Minibinder variants against a Lacticaseibacillus bacteriocin immunity protein

The target is a bacteriocin immunity protein from Lacticaseibacillus.

Target sequence: MDISKKLSEQQQSVSDLIHELYNCLAQADDPKTKDIRESLMRAYQHIGQRDPVVVANKLANYLHFTGYNEKIKFTESELELITQISQIGQHAGLNGSYRAWYGDKSQF

Starting binder sequence: MSEEEIKKIADLIAKSVEEGYLFAALEFIDEVEEMSEKERKKVLEIFKKEGRSEEVIKFFEVFLRDLFGQ

Modelled complex:
């Protein structure tokens, strides 16, 4: 391992949840979740340079919107991970203000 | 990237998949992004040469598709 990742505790917590969710979705390899998987990669890649609470908030909003729009049925385990991400994101003080970012992979 | 570094990354990815841990491929996003297409094919060749399972090979192919937008 040649990467020195100096993540805060909360950056690490969010990155772990992103990683677990990606693994579940990548193993299933459902084409409906491809955009979500790409967004998870970007969020993971950039977490060290961003506020983890803001990332969690944006990600939870994106996951809920895209899941509804694409009619994705997340498993119980996947929903639990999404809930944990959402709970972290609720501390951002950013609600509803990211509507224009829903479904936009580039925000990550 | 040297062939030694490529093999080290390939081995770590395969081990993570085989052991059933949270897959560590996302930890290598930056390294894989820096690989040329030839180097990425070398990772797949290493998996096959070392007899890694189809699960390892399939997961890495999905990872590459997700990373490069294919």

All structures and outcomes described here are model predictions, not experimental results.

(1) Binding to the target is assessed for the alanine 24 to leucine variant, which is predicted to bind less strongly than the current lead, the starting design. Ala24 lies in a binder loop and only grazes target His19. With leucine there, the binder cannot be placed reliably on the target, which suggests that the position has little room for a larger side chain.

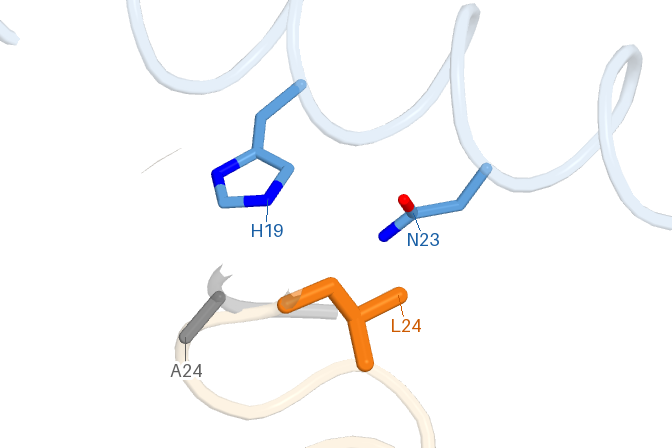
Alanine 24 to leucine, with the old side chain in gray, the new one in orange, and target His19 and Asn23 in blue. In every panel, a dashed line is a polar contact in that particular model; a bond that most other predictions lack is treated as absent in the text.

(2) Due to alanine 24 to histidine and aspartate 66 to lysine, the predicted interaction is severely undermined. Asp66, in binder helix 4, forms salt bridges with target Lys34 and Arg37, hydrogen bonds to Tyr22, and rests against Tyr22, Arg37 and Met41. The variant has no well-defined binding mode. Lysine would bring a positive charge to two basic target residues, although the larger residue at 24 may also contribute.

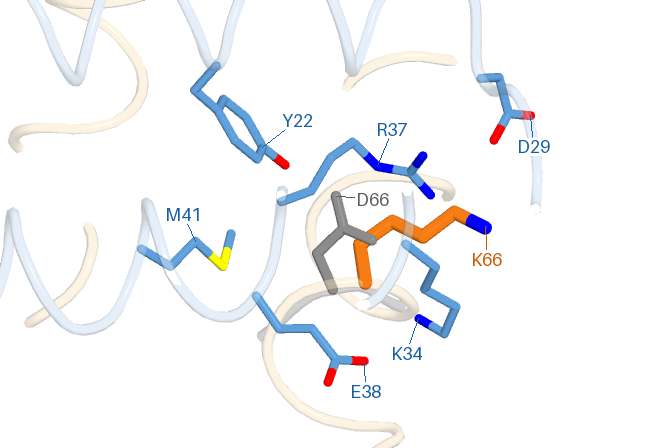
Aspartate 66 to lysine, overlaid on the earlier pose, with target residues including Tyr22, Lys34 and Arg37.

(3) Carrying leucine 22 to lysine, the design is predicted to be a stronger binder than the current lead. The loop residue Leu22 lies against target Glu20, whereas Lys22 makes no persistent contact, so no new interaction accounts for the gain. Removing a large hydrophobic group from beside an acidic residue may help. This variant becomes the current lead.

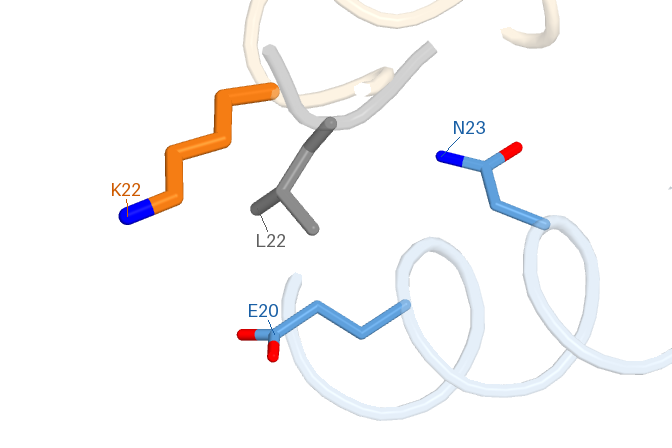
Leucine 22 to lysine, with target Glu20 and Asn23.

(4) The predicted affinity conferred by valine 62 to phenylalanine and aspartate 66 to lysine falls far below that of the current lead. Val62, in helix 4, fits against target Ala26 and Asp29, one turn from the salt bridges of binder Asp66. No reliable complex emerges for the variant. Crowding by the ring and reversal of the charge are both plausible causes, and their effects cannot be separated.

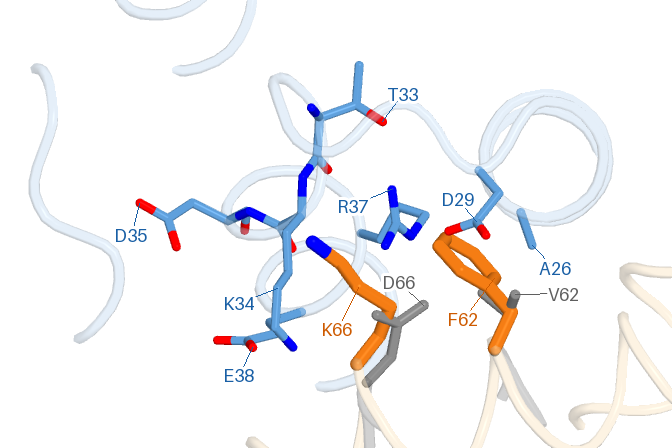
Valine 62 to phenylalanine and aspartate 66 to lysine, overlaid on the earlier pose, with target residues including Ala26, Asp29, Lys34 and Arg37.

(5) When the glutamate 33 to tryptophan variant is assessed, it is predicted to bind far less strongly than the current lead. Glu33, in helix 2, hydrogen bonds to target Gln45, while Trp33 finds no stable partner. The bulky ring apparently gives up a polar contact without gaining any packing in return.

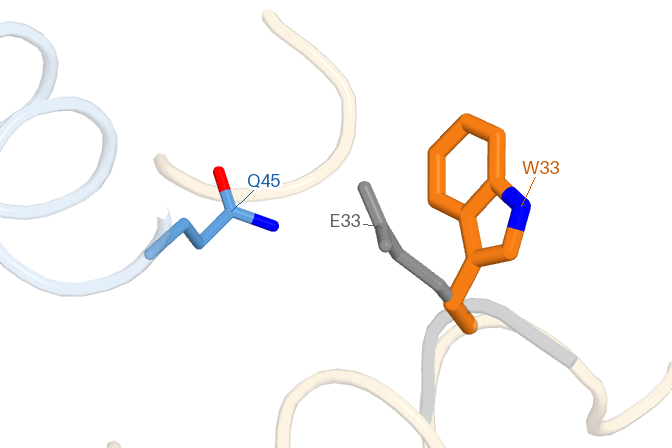
Glutamate 33 to tryptophan, with target Gln45.

(6) With glutamate 33 to aspartate and aspartate 66 to phenylalanine, the modelled interaction is greatly weakened, and the placement of the binder becomes uncertain. The first mutation shortens the side chain that reaches target Gln45. The second removes the carboxylate that engages target Tyr22, Lys34 and Arg37. Either could account for the loss.

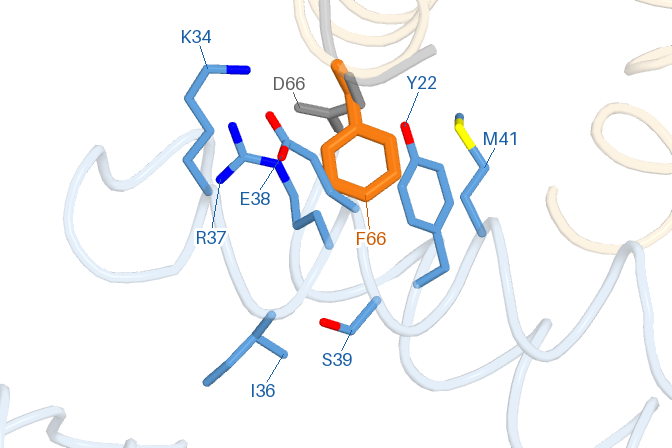
Aspartate 66 to phenylalanine, overlaid on the earlier pose, with target residues including Tyr22, Lys34, Arg37 and Met41.

(7) Carrying lysine 58 to methionine and phenylalanine 63 to leucine, the design is expected to be a much weaker binder than the current lead. Both positions are in helix 4, where Lys58 lies against target Asp29 and Phe63 against target Tyr22 and Met41. The variant does not settle into a dependable pose. It loses both a positive charge near an acid and an aromatic ring on a hydrophobic patch, so neither mutation can be singled out.

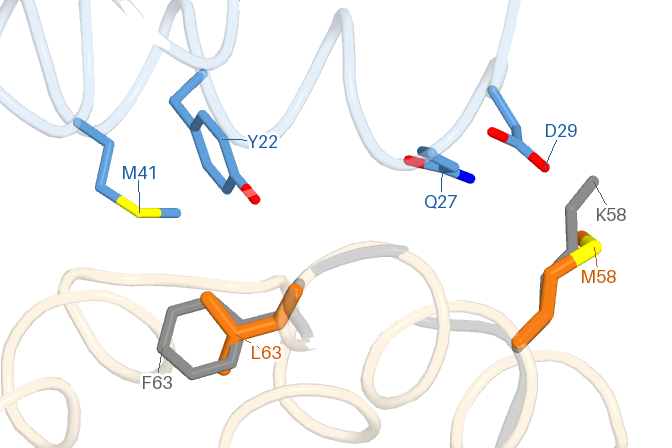
Lysine 58 to methionine and phenylalanine 63 to leucine, with target Tyr22, Gln27, Asp29 and Met41.

(8) The computed affinity conferred by glutamate 27 to asparagine trails that of the current lead by a wide margin. Glu27, in helix 2, only brushes target His19 and Tyr44. Asn27 gains a hydrogen bond to Tyr44, but binder Ala24 loses its packing against target His19. The new bond evidently does not make up for what is lost, which may be that packing or the negative charge.

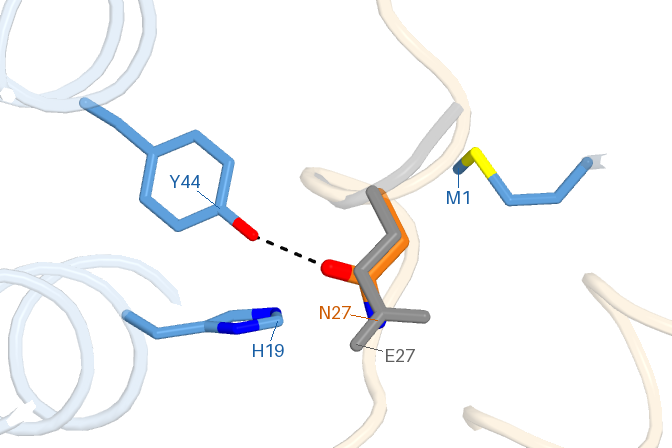
Glutamate 27 to asparagine, with target Met1, His19 and Tyr44.

(9) Assessed on its own, glutamate 33 to aspartate gives a variant predicted to bind far less strongly than the current lead. The hydrogen bond to target Gln45 disappears, and binder Ile29 no longer rests on target Met41. Aspartate keeps the charge but is one methylene group shorter, so position 33 appears to need reach as well as polarity.

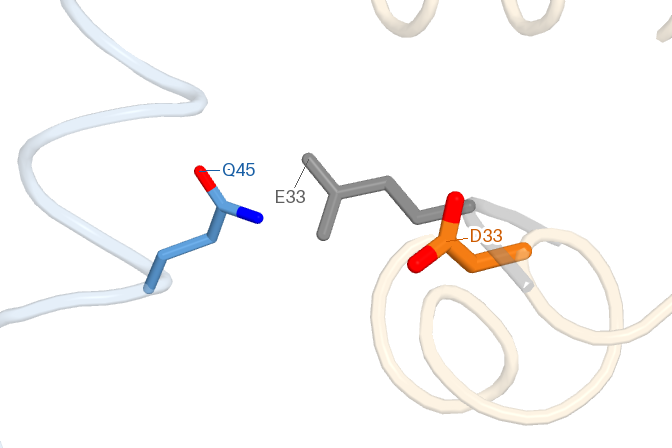
Glutamate 33 to aspartate, with target Gln45.

(10) Due to alanine 25 to glutamine, the predicted interaction is strongly undermined. Ala25, in helix 2, makes only marginal contact with target His19, and the variant has no clear bound arrangement. So light a contact does not explain the loss, although a longer side chain might disturb the packing of the adjacent binder residue Leu26.

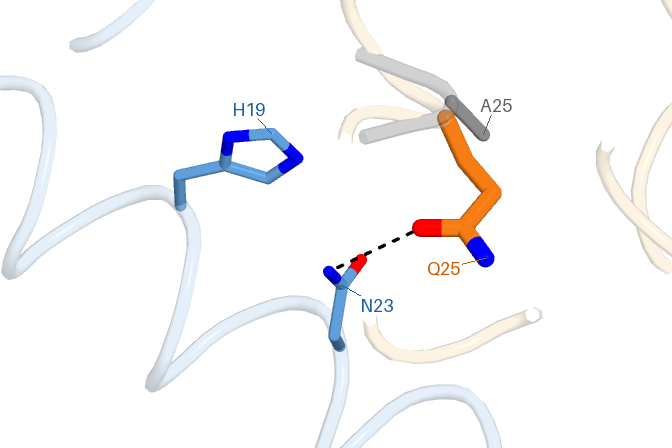
Alanine 25 to glutamine, with target His19 and Asn23.

(11) Bearing aspartate 66 to glutamine and glycine 69 to lysine, the design is predicted to be a far weaker binder than the current lead, and its position on the target is unresolved. Glutamine can hydrogen bond but cannot replace the salt bridges to target Lys34 and Arg37. Gly69, in the binder's terminal loop, skims target Lys34 and Glu38, and lysine adds bulk and charge there. Both mutations may contribute.

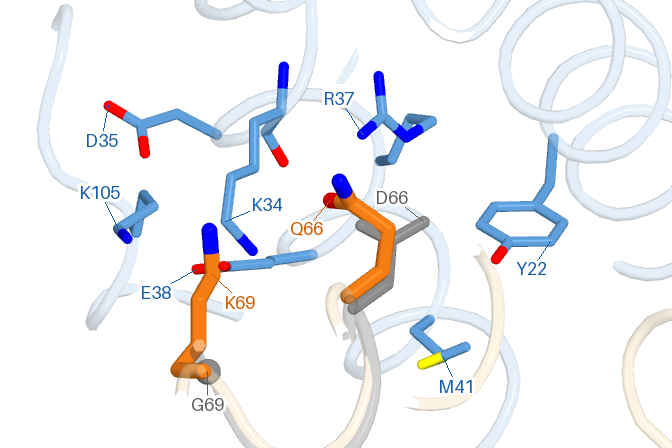
Aspartate 66 to glutamine and glycine 69 to lysine, overlaid on the earlier pose, with target residues including Lys34, Arg37 and Glu38.

(12) The predicted affinity conferred by phenylalanine 59 to glutamine exceeds that of the current lead. Phe59, in helix 4, sits against target Tyr22 and Ala26, whereas Gln59 has no lasting contact in this variant. Binder Tyr21, Ala24 and Phe63 also lose their packing against target Asn23, His19 and Tyr22, respectively, while binder Phe23 gains a backbone hydrogen bond to target His19. Removing the ring may allow the binder to seat itself more favorably. The mutation is carried forward with Lys22.

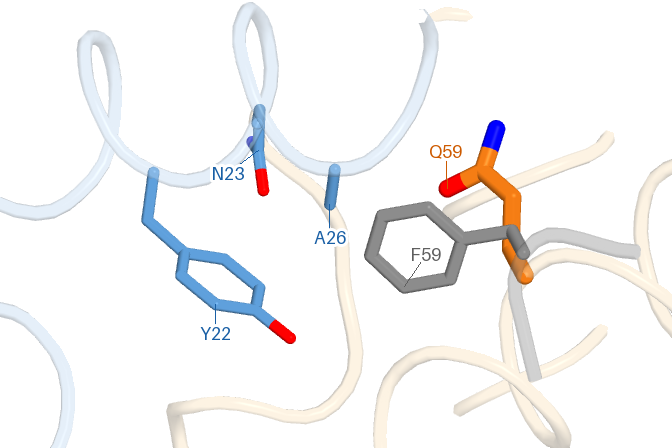
Phenylalanine 59 to glutamine, with target Tyr22, Asn23 and Ala26.

(13) Binding is assessed for the phenylalanine 23 to aspartate variant, which is modelled as binding less strongly than the current lead. The backbone hydrogen bond between this loop position and target His19 gives way to a glancing contact. Since the phenyl ring does not form that bond, its role may be to hold the loop in a suitable shape.

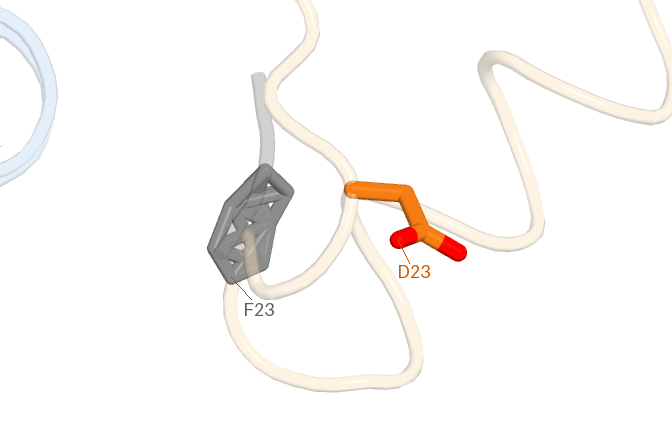
Phenylalanine 23 to aspartate, with the earlier binder overlaid on the new pose.

(14) Due to glycine 20 to aspartate and lysine 22 to proline, the predicted interaction is reinforced. Loop position 20 has no consistent target contact before or after. Lys22, which forms a salt bridge with target Asp16 in the current lead, is replaced by a proline that lies against target His19, and binder Gln70 gains a backbone hydrogen bond to target Lys34. Losing a glycine and adding a proline could each stiffen the loop, so neither takes sole credit. Both join Gln59 in the current lead.

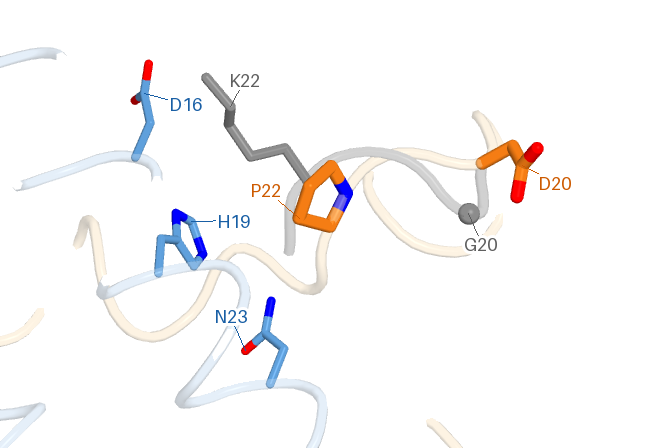
Glycine 20 to aspartate and lysine 22 to proline, with target Asp16, His19 and Asn23.

(15) Carrying glycine 69 to tyrosine, the design is expected to be a much weaker binder than the current lead. Where glycine makes little contact, Tyr69 lies against target Glu38 and Arg42 and hydrogen bonds to Arg42. However, binder Gln70 loses its backbone hydrogen bond to target Lys34. Glycine may permit a terminal conformation that matters more than the added contacts.

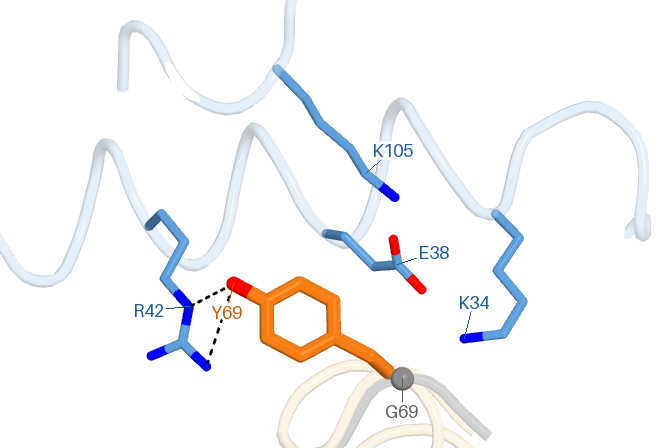
Glycine 69 to tyrosine, with target Lys34, Glu38, Arg42 and Lys105.

(16) The modelled affinity conferred by leucine 26 to lysine and glutamate 55 to arginine lags far behind that of the current lead, and no trustworthy pose is obtained. Leu26, in helix 2, nestles among target His19, Tyr22, Met41 and Tyr44, while Glu55, in helix 4, scarcely reaches target Gln27. Placing a charge in the largely hydrophobic site is the likelier cause, but it is not tested alone.

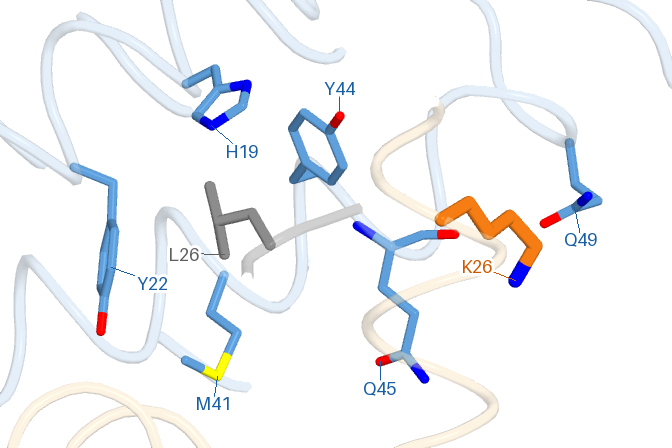
Leucine 26 to lysine, overlaid on the earlier pose, with target residues including His19, Tyr22, Met41 and Tyr44.

(17) When the glutamine 70 to glutamate variant is assessed, it is predicted to bind far less strongly than the current lead. The terminal residue loses its backbone hydrogen bond to target Lys34 and retains only a faint contact, although binder Asp66 regains packing against target Met41. An acid near a lysine might seem favorable, but no salt bridge forms. The extra charge may instead shift the end of the chain.

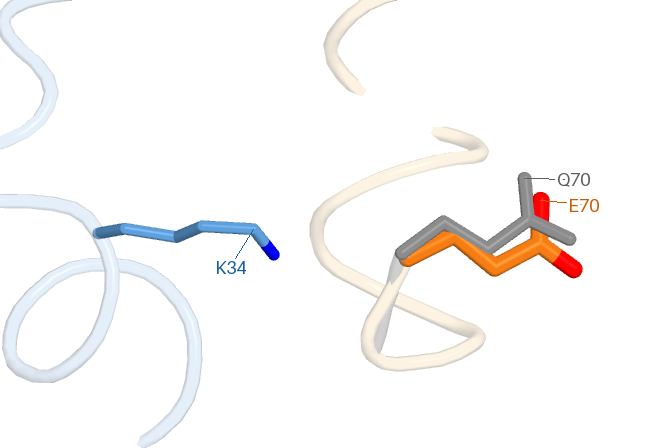
Glutamine 70 to glutamate, with target Lys34.

(18) With glutamine 59 to tyrosine and aspartate 66 to tryptophan, the computed interaction is heavily undermined, and the binding geometry is uncertain. Gln59 rests against target Gln27 in the current lead, and tyrosine restores a ring like the one removed in variant 12. Tryptophan cannot reproduce the salt bridges to target Lys34 and Arg37. The share due to each mutation is unknown.

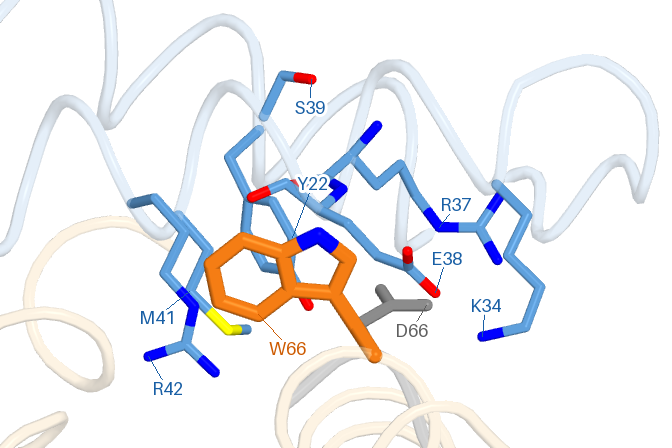
Aspartate 66 to tryptophan, overlaid on the earlier pose, with target residues including Tyr22, Lys34, Arg37 and Met41.

(19) Carrying aspartate 66 to arginine alone, the design is predicted to be a far weaker binder than the current lead, with no convincing placement on the target. Asp66 lies close to the like-charged target Glu38, which a basic residue might complement. Any such benefit appears to be outweighed by the loss of the carboxylate's bonds to target Tyr22, Lys34 and Arg37, and by a large cation facing the two basic residues.

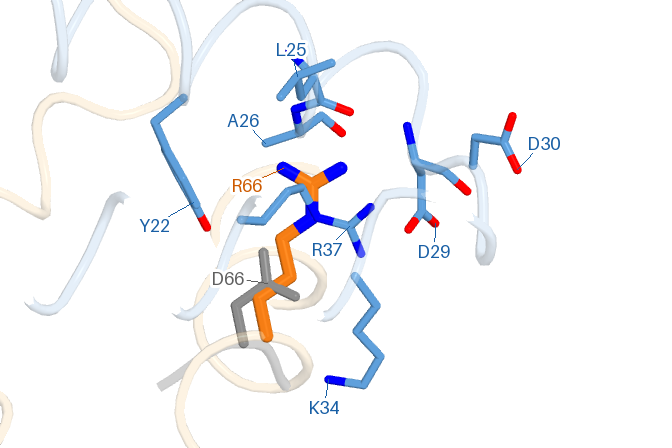
Aspartate 66 to arginine, overlaid on the earlier pose, with target residues including Tyr22, Asp29, Lys34 and Arg37.

The best design overall is variant 14, which is predicted to bind far more strongly than the starting design. It differs from the start by glycine 20 to aspartate, leucine 22 to proline and phenylalanine 59 to glutamine, and its interface is modelled with confidence.

Final binder sequence: MSEEEIKKIADLIAKSVEEDYPFAALEFIDEVEEMSEKERKKVLEIFKKEGRSEEVIKQFEVFLRDLFGQ

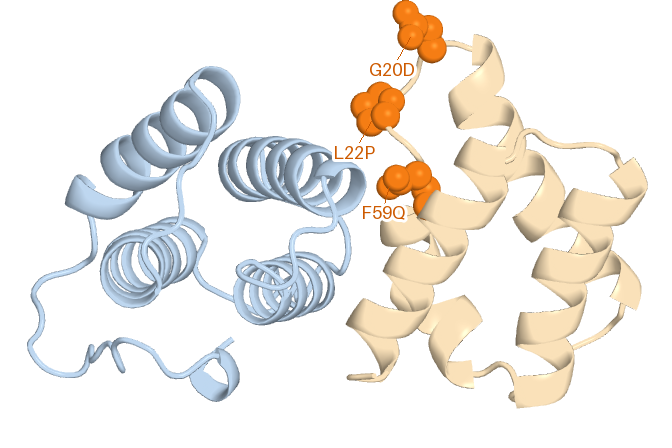
The final complex, with the target in pale blue, the binder in pale orange, and the side chains that differ from the start as orange spheres.

The predictions favor a binder that covers target Met41 and its neighbors with hydrophobic side chains from helices 2 and 4. Binder Leu26, Ile29, Phe63 and Leu67 all meet Met41, with Leu26 also reaching target His19, Tyr22 and Tyr44, while binder Val62 covers target Ala26 and Asp29. Polar contacts flank this center. Position 66 favors aspartate, facing target Tyr22, Lys34 and Arg37. Every variant that replaces it fares far worse, although only arginine is tested alone. Position 33 favors an acid long enough to reach target Gln45 and Arg42. Binder Asp30 and Arg65 pair with target Gln45 and Asp29, respectively, but are not varied.

At the edges, the predictions favor a binder loop near target His19 that combines Asp20 and Pro22 with Phe23, followed by alanines at 24 and 25 and glutamate at 27. They also prefer glutamine to phenylalanine at 59, and an unchanged Gly69 and Gln70 near target Lys34. They argue against a positive charge at 66 and probably at 26, a shorter or aromatic residue at 33, larger side chains at 24, 25 and 69, and acids at 23 and 70. An added contact is not enough in itself, since Asn27 and Tyr69 each gain a hydrogen bond, cost a contact nearby and greatly lower the predicted affinity.